# Reading a nanobody interface on Host specificity protein A

Target sequence: MILMGLTTKCFFRGADEPLYTYEALHKYCLQESQDVERTKEVLEGLHRYEVYVYDQDGNVIACTYLVRYLCMHHGDVIALAALWIDKSYRDAVSVQKAITREVVTVCKMFGITKYQRSKHLSKTKQLIITKEIPNGIH

Starting nanobody sequence: DVQLQASGGGSVQAGGSLRLSCVASQNIIERAVVGWYRQVPGSQRERVALIIADDTTYAGSVEGRFTISRDNAKNSIYLQMNNLKPEDSAVYYCRAPFYLTYWGQGTQVTVSS

Structure prediction before any mutation:
């Protein structure tokens, strides 16, 4: 889908399938100081939806990996693993909306009403944010 | 390593057609963002056409005249260029980011009046 010059793509991949592209993985790992091979191995071990946002020149500028997860406190949720937005787009509402729209779509596919992401406050602290999608039809 | 080899450029009169080809050395075309870009000396490369999964986009100046396509079995992408204009003269490059952004060697397109 193209929105405001952005193209957003979402793909299902099974646990033993390689990532659709590794460009976004490399950009995420560079920006967030993560090990590429470990991150690749973890992600490729998951049943997941891969979300990518591209600018109008075809550069990937954001990604996330959506995983169904049974949370002890909230029940079934869609977790946003490895959420990455290029630093030049961190405050761009259009990029955030593009990602959230795909998250809501995946939630609705599974009849799941909540999604989670983490915010790393320090090396030893993270904030888990659980949100409810708008009331929707399953 | 991924290598991209572009070909099919040449000289043509205005109104003519050319078809560019780009072959990747690895089987990445089906799953990569693929595209054609062009550059006139002294300018930045500009997007001409992209395939992002099943979507295609074109620069406004070429829409309706150029068509990007791919053949996954041949690991190739193509640019069909119709109704060529002198302002289409440039070096054309193919691109297929996967691990890193890979650029093909350029192929010169020259359109004369």
């Amino acid at each position: 889908m193209i929105l405001m010059g952005l193209t957003t793509k979402c793909f299902f991949r099974g646990a033993d399938e390689p990532l659709y592209t590794y460009e976004a993985l490399h950009k995420y790992c560079l920006q967030e100081s993560q090990d590429v091979e470990r991150t690749k191995e973890v992600l490729e071990g998951l049943h997941r939806y891969e979300v990518y946002v591209y600018d109008q020149d075809g550069n990937v500028i954001a990604c996330t990996y959506l995983v169904r997860y049974l949370c002890m406190h909230h029940g079934d949720v869609i977790a946003l693993a490895a959420l990455w937005i290029d630093k030049s787009y961190r405050d761009a509402v259009s990029v955030q909306k593009a990602i959230t729209r795909e998250v809501v779509t995946v939630c609705k596919m599974f009849g799941i009403t909540k999604y989670q992401r983490s915010k790393h406050l320090s090396k030893t602290k993270q904030l888990i944010i659980t949100k409810e999608i708008p009331n929707g039809i399953h | 390593d991924v290598q991209l080899q572009a070909s099919g450029g040449g000289s043509v009169q205005a109104g003519g057609s050319l078809r560019l080809s780009c072959v990747a050395s690895q089987n990445i075309i089906e799953r990569a963002v693929v595209g054609w870009y062009r550059q006139v000396p002294g300018s930045q490369r500009e997007r001409v056409a992209l395939i992002i999964a099943d979507d295609t986009t074109y620069a406004g100046s070429v829409e309706g005249r150029f068509t990007i396509s791919r053949d996954n079995a041949k690991n190739s992408i193509y640019l069909q260029m119709n109704n060529l204009k002198p302002e289409d003269s440039a070096v054309y490059y193919c691109r297929a980011p996967f691990y890193l952004t890979y650029w093909g060697q350029g192929t010169q397109v020259t359109v004369s009046s």

The target is Host specificity protein A from an unclassified Studiervirinae phage, possibly just one domain of it. The site includes strand residues T7, K9, F11, R13 and Y54, loops spanning L19 to Y22 and Q56 to N59, and helical residues E23 and H26.

All structures and binding effects here are computed, not measured. Numbering runs sequentially along each chain, with no antibody scheme. Each trial mutates the parent, meaning the best design so far.

## The binder's loops along target Y20 to E23

Trial 1. Is a variant with R to Y at position 31, P to R at 97 and F to E at 98 predicted to bind worse than the parent?

Result: Yes, far worse. In the parent, R31 of CDR1 lies against target P18 and Y20 and hydrogen-bonds to the L19 backbone, despite the like-charged R13 nearby. In CDR3, P97 rests on target E23 and F98 on Y22. The variant has no reliable modelled pose, and no single mutation can be blamed.

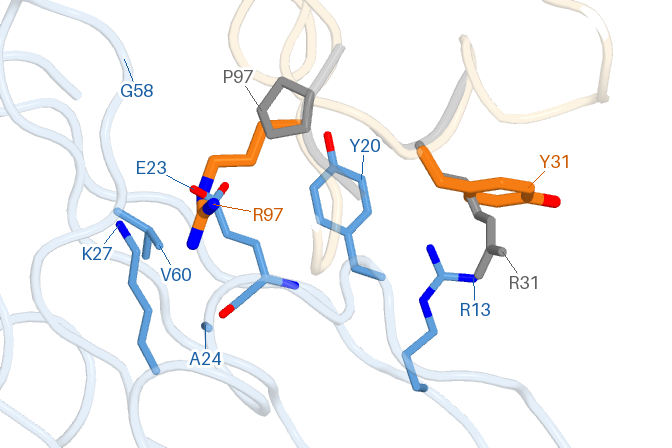
R to Y at 31 and P to R at 97 near target R13, Y20 and E23, with old side chains gray, new ones orange and target residues blue. These views use one predicted model apiece and draw its polar contacts as dashes; the text goes by what most predictions agree on, which may be fewer bonds.

Trial 2. With F to L at position 98, would the binder be expected to hold the target more firmly?

Result: No, far less firmly. F98 sits against target Y22 and forms a backbone-to-backbone hydrogen bond with E23. Leucine is also hydrophobic, yet its placement is uncertain. The flat aromatic ring probably helps seat this stretch of CDR3.

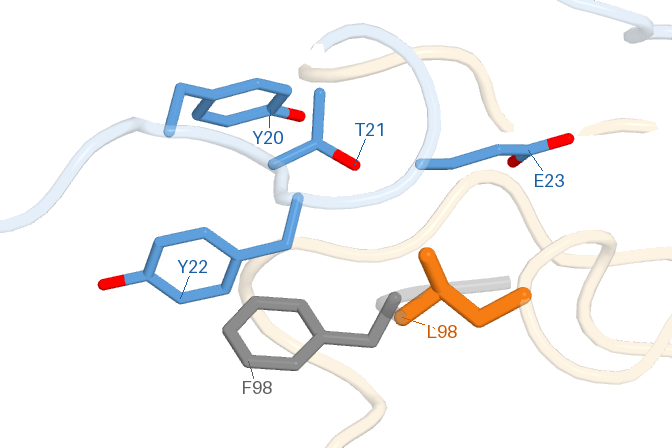
F to L at 98 beside target Y20, T21, Y22 and E23.

## CDR2 around target K9

Trial 3. What would you expect D to P at position 55 to do to binding strength?

Result: It is predicted to weaken it greatly. Binder D55 leans on target K9 and forms a salt bridge with it. Proline removes the charge and constrains the backbone, and either could explain why no dependable pose emerges.

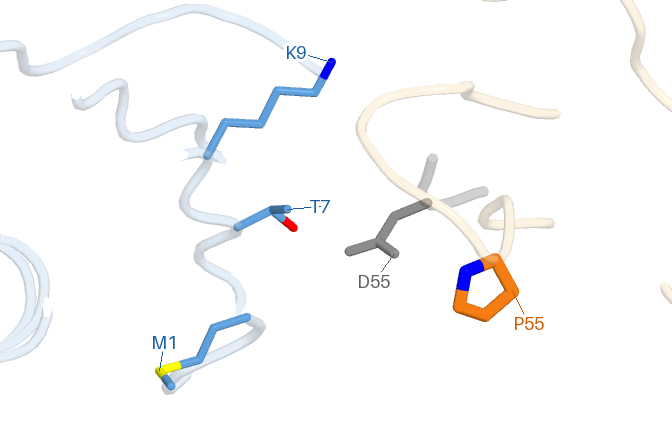
D to P at 55 with target M1, T7 and K9.

Trial 4. Is the variant with I to L at position 52 a worse predicted binder than the parent?

Result: Yes, it is worse. I52 nestles against target T7, K9 and Y54. Leucine has the same size but branches farther from the backbone, so shape may matter here, although the variant's pose is too uncertain to confirm it.

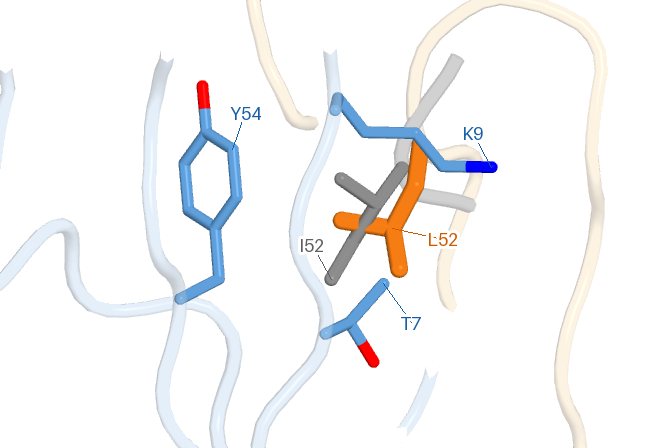
I to L at 52 against target T7, K9 and Y54.

## Position 97 and the surrounding loops

Trial 5. Would P to A at position 97 give a firmer predicted hold?

Result: Yes, firmer, and this variant becomes the parent. P97 presses on target E23, whereas A97 only grazes T21 and E23. Elsewhere, binder L50 gains contact with target G58. Removing the proline ring may let CDR3 settle more comfortably.

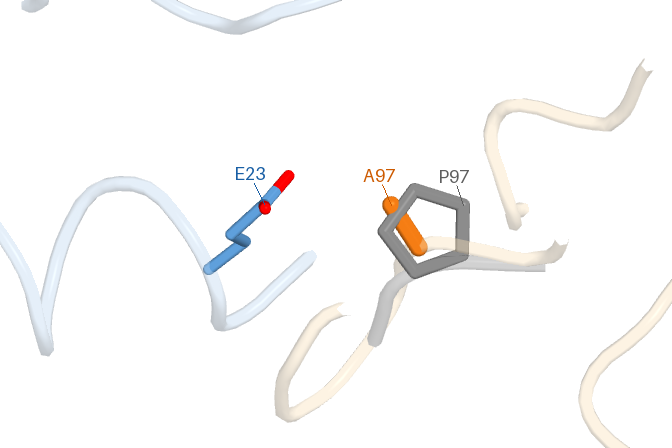
P to A at 97 next to target E23.

Trial 6. What should R to I at position 31, D to Y at 55 and Y to L at 99 do to binding?

Result: They are predicted to weaken it sharply, leaving no trustworthy pose. They remove the side chains that hydrogen-bond to target L19, pair with K9 and rest on Y22, respectively. Losing the salt bridge would fit trial 3, but the effects cannot be separated.

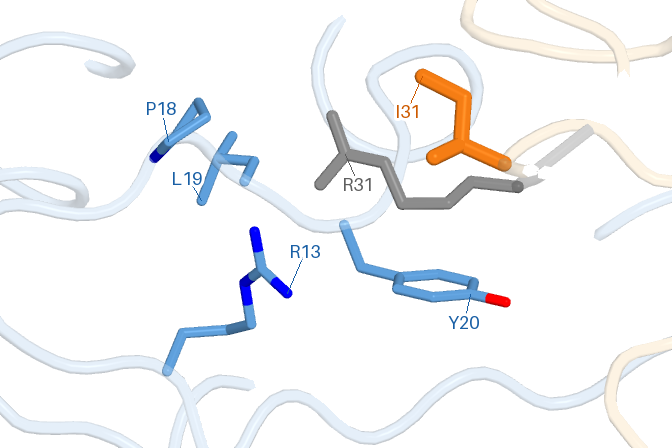
R to I at 31 near target R13, P18, L19 and Y20.

Trial 7. Is predicted binding worse with I to F at position 29, A to G at 53 and A to L at 97?

Result: Yes, far worse. In the parent, I29 has no stable target contact, A53 fits against target K9 and F11, and A97 brushes T21 and E23. Glycine removes a packing methyl group and the other mutations add bulk. Without a convincing pose, the cause stays open.

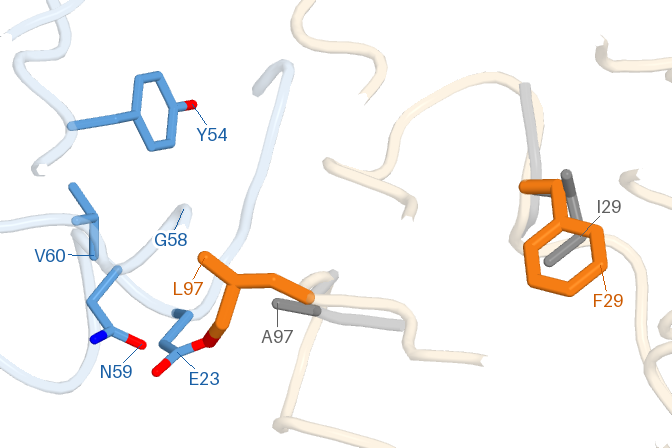
A to L at 97 and I to F at 29, with target E23, Y54, G58, N59 and V60.

Trial 8. With L to S at position 50, I to L at 52 and Y to S at 99, would the modelled grip be firmer?

Result: No, far less firm, and the pose is unresolved. Serines offer little of the surface that L50 presents to target D57 and G58, or Y99 to Y22. The mutation at 52 is already unfavorable alone, so the serines' share is unknown.

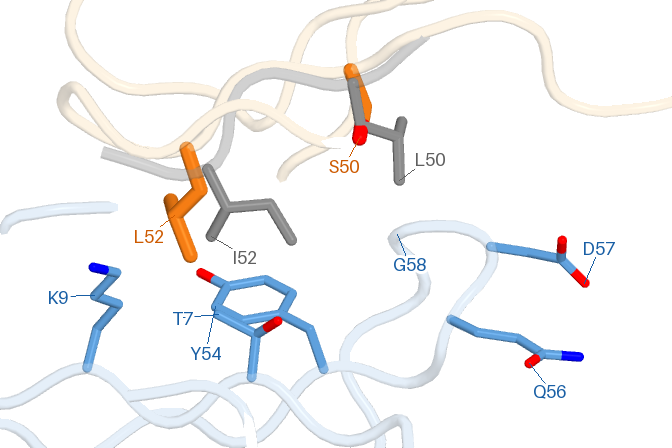
I to L at 52 and L to S at 50, facing target T7, K9, Y54, D57 and G58.

## CDR3 at target H26

Trial 9. What do you expect from D to N at position 54, Y to D at 99 and L to F at 100?

Result: Stronger predicted binding, and all three are carried forward. N54 gives up the salt bridge that D54 makes with target K9. Position 99 trades packing on Y22 for a backbone hydrogen bond to H26, and F100, like L100, lies against H26. Binder L50 and R95 lose their contacts with G58. This trial alone cannot apportion the gain.

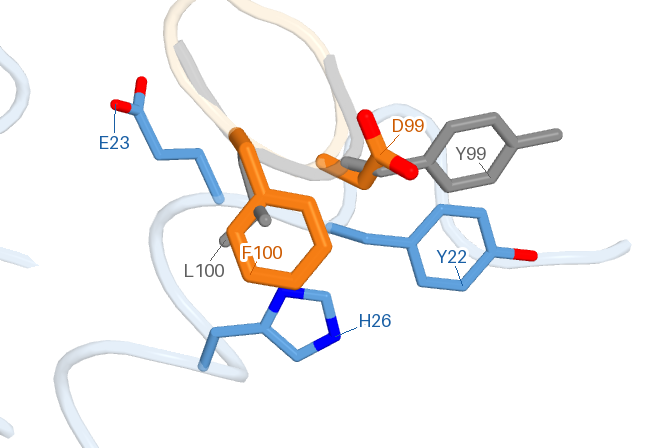
Y to D at 99 and L to F at 100 near target Y22, E23 and H26.

Trial 10. Does F to L at position 100 make the predicted binding worse?

Result: Yes, worse. F100 rests on target H26, while leucine in this parent makes no lasting contact. Binder V33 also loses G58, and new hydrogen bonds from A53 to Y20 and R95 to G58 do not compensate. An aromatic ring seems the better partner for the histidine ring.

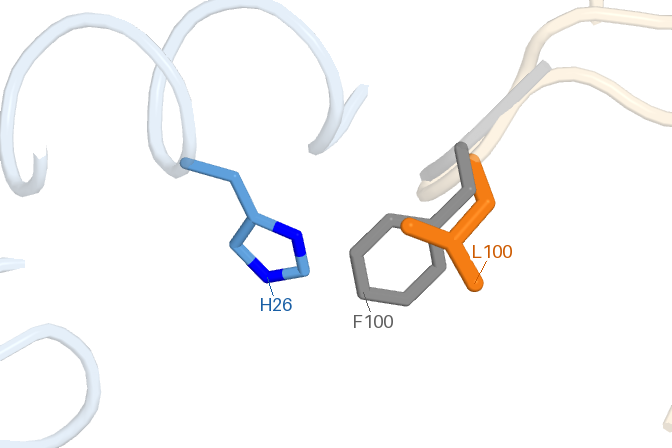
F to L at 100 beside target H26.

Trial 11. Would D to Y at position 99 be expected to tighten the hold?

Result: No, it is predicted to loosen it greatly, with no clear pose. Aspartate suits this parent better than the original tyrosine. Its bond to target H26 uses the binder's backbone, so the contacts do not explain the preference; loop shape or charge may contribute.

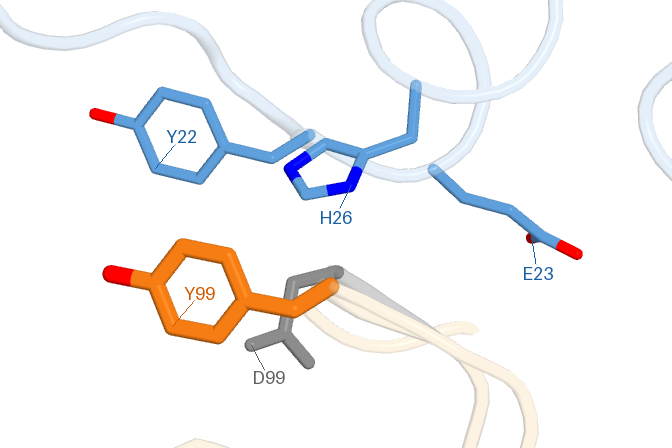
D to Y at 99 with target Y22, E23 and H26.

## Around the target's D57 loop

Trial 12. How should V to F at position 33, L to Y at 50 and R to S at 95 affect binding?

Result: They are predicted to weaken it greatly. V33 touches target Y54 and G58, L50 touches D57, and R95 hydrogen-bonds to the D57 backbone and to N59. Larger rings may crowd this loop, and serine lacks arginine's reach, but no credible pose is available to distinguish these ideas.

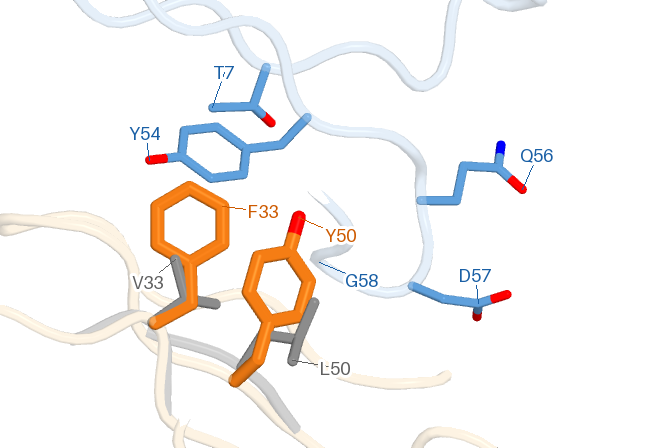
V to F at 33 and L to Y at 50 near target Y54, Q56, D57 and G58.

Trial 13. Is the variant with T to I at position 56 predicted to bind worse?

Result: No, better, and it becomes the parent. Neither side chain at this CDR2 position contacts the target consistently, so the benefit is presumably indirect. Binder L50 shifts its contact from target D57 to G58, R95 regains a hydrogen bond to the G58 backbone, and the backbone of T101 gains one to E23.

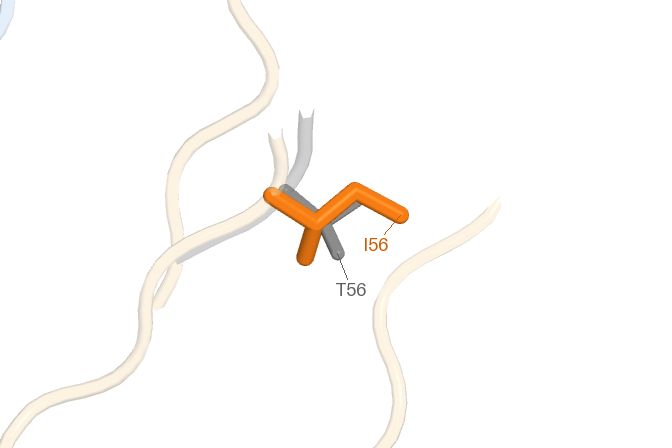
T to I at 56, with no target residue close enough to draw.

## CDR3 along the target's E23 helix

Trial 14. With A to S at position 97, D to Y at 99 and F to G at 100, would the predicted hold be firmer?

Result: No, far less firm. S97 skims target T21 and E23 as alanine does. Y99 keeps the backbone bond to H26 and adds packing on Y22, but G100 leaves H26 and only brushes E23. The bond from binder R95 to N59 and the backbone bond from T101 to E23 disappear. The decline agrees with trials 10 and 11, though no mutation is isolated here.

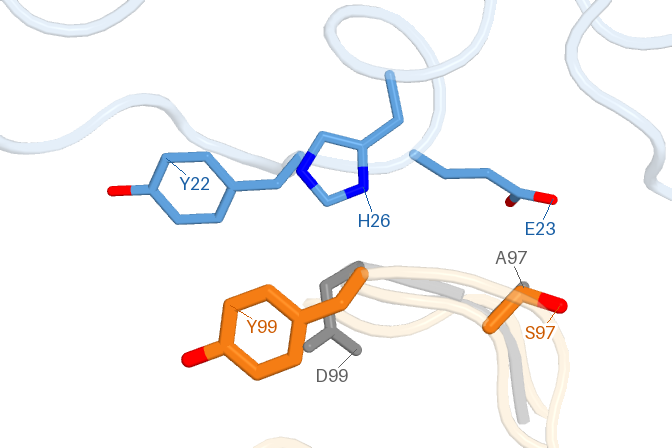
D to Y at 99 and A to S at 97 beside target Y22, E23 and H26.

Trial 15. What, if anything, would you expect T to S at position 101 to do?

Result: Probably nothing, as predicted binding is about the same, and the parent keeps T101. Both residues hydrogen-bond to target E23 through backbone and side chain. The shared hydroxyl appears sufficient without threonine's methyl group.

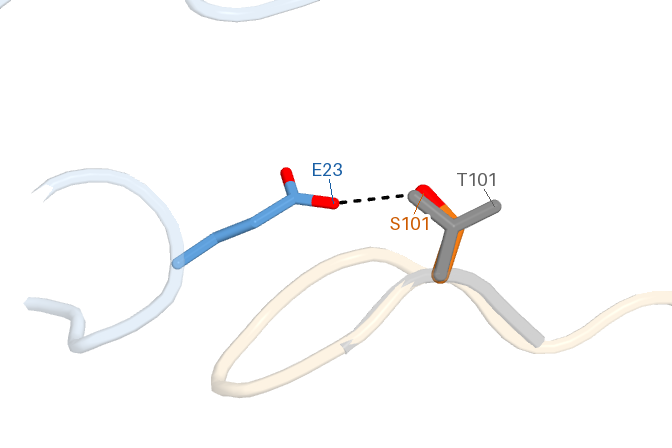
T to S at 101 next to target E23.

Trial 16. Is F to P at position 100 worse for predicted binding?

Result: Yes, far worse. The packing of F100 on target H26 is lost, and proline finds no steady partner. Binder D99 picks up contacts with Y22 and H26, and L50 returns to D57, but L50 and R95 lose G58 and F98 loses T21. Proline probably both removes a useful ring and distorts the loop.

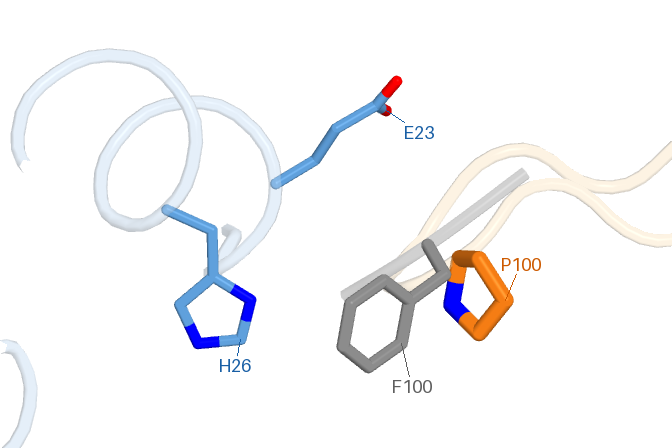
F to P at 100 near target E23 and H26.

## What this target wants from a binder

The best design comes from trial 13 and is predicted to bind far better than the start, with a confidently modelled interface. It carries D to N at 54, T to I at 56, P to A at 97, Y to D at 99 and L to F at 100.

Final sequence: DVQLQASGGGSVQAGGSLRLSCVASQNIIERAVVGWYRQVPGSQRERVALIIANDITYAGSVEGRFTISRDNAKNSIYLQMNNLKPEDSAVYYCRAAFDFTYWGQGTQVTVSS

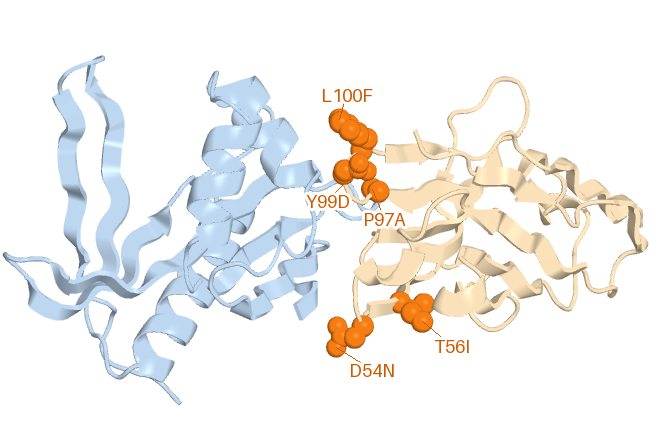
The whole final complex, with the target pale blue, the binder pale orange and side chains that differ from the start as orange spheres.

In CDR3, the predictions favor aromatic rings at binder 98, against target Y22, and 100, against H26. They prefer alanine to proline at 97 and aspartate to tyrosine at 99, and accept either threonine or serine at 101 to bond with E23. In CDR2, they favor isoleucine at 52 against T7, K9 and Y54, acidic D55 beside K9, and isoleucine at 56, away from the target.

Binder R31, V33, L50, A53 and R95 also carry the modelled interface but are mutated only in groups, so their individual needs remain uncertain. Framework Y37 and R47, which bond to the backbone of target D57 and Q56, are untested.

The predictions argue against proline at 55 or 100, and against assuming that hydrophobic residues are interchangeable: leucine falls short at 52, 98 and 100.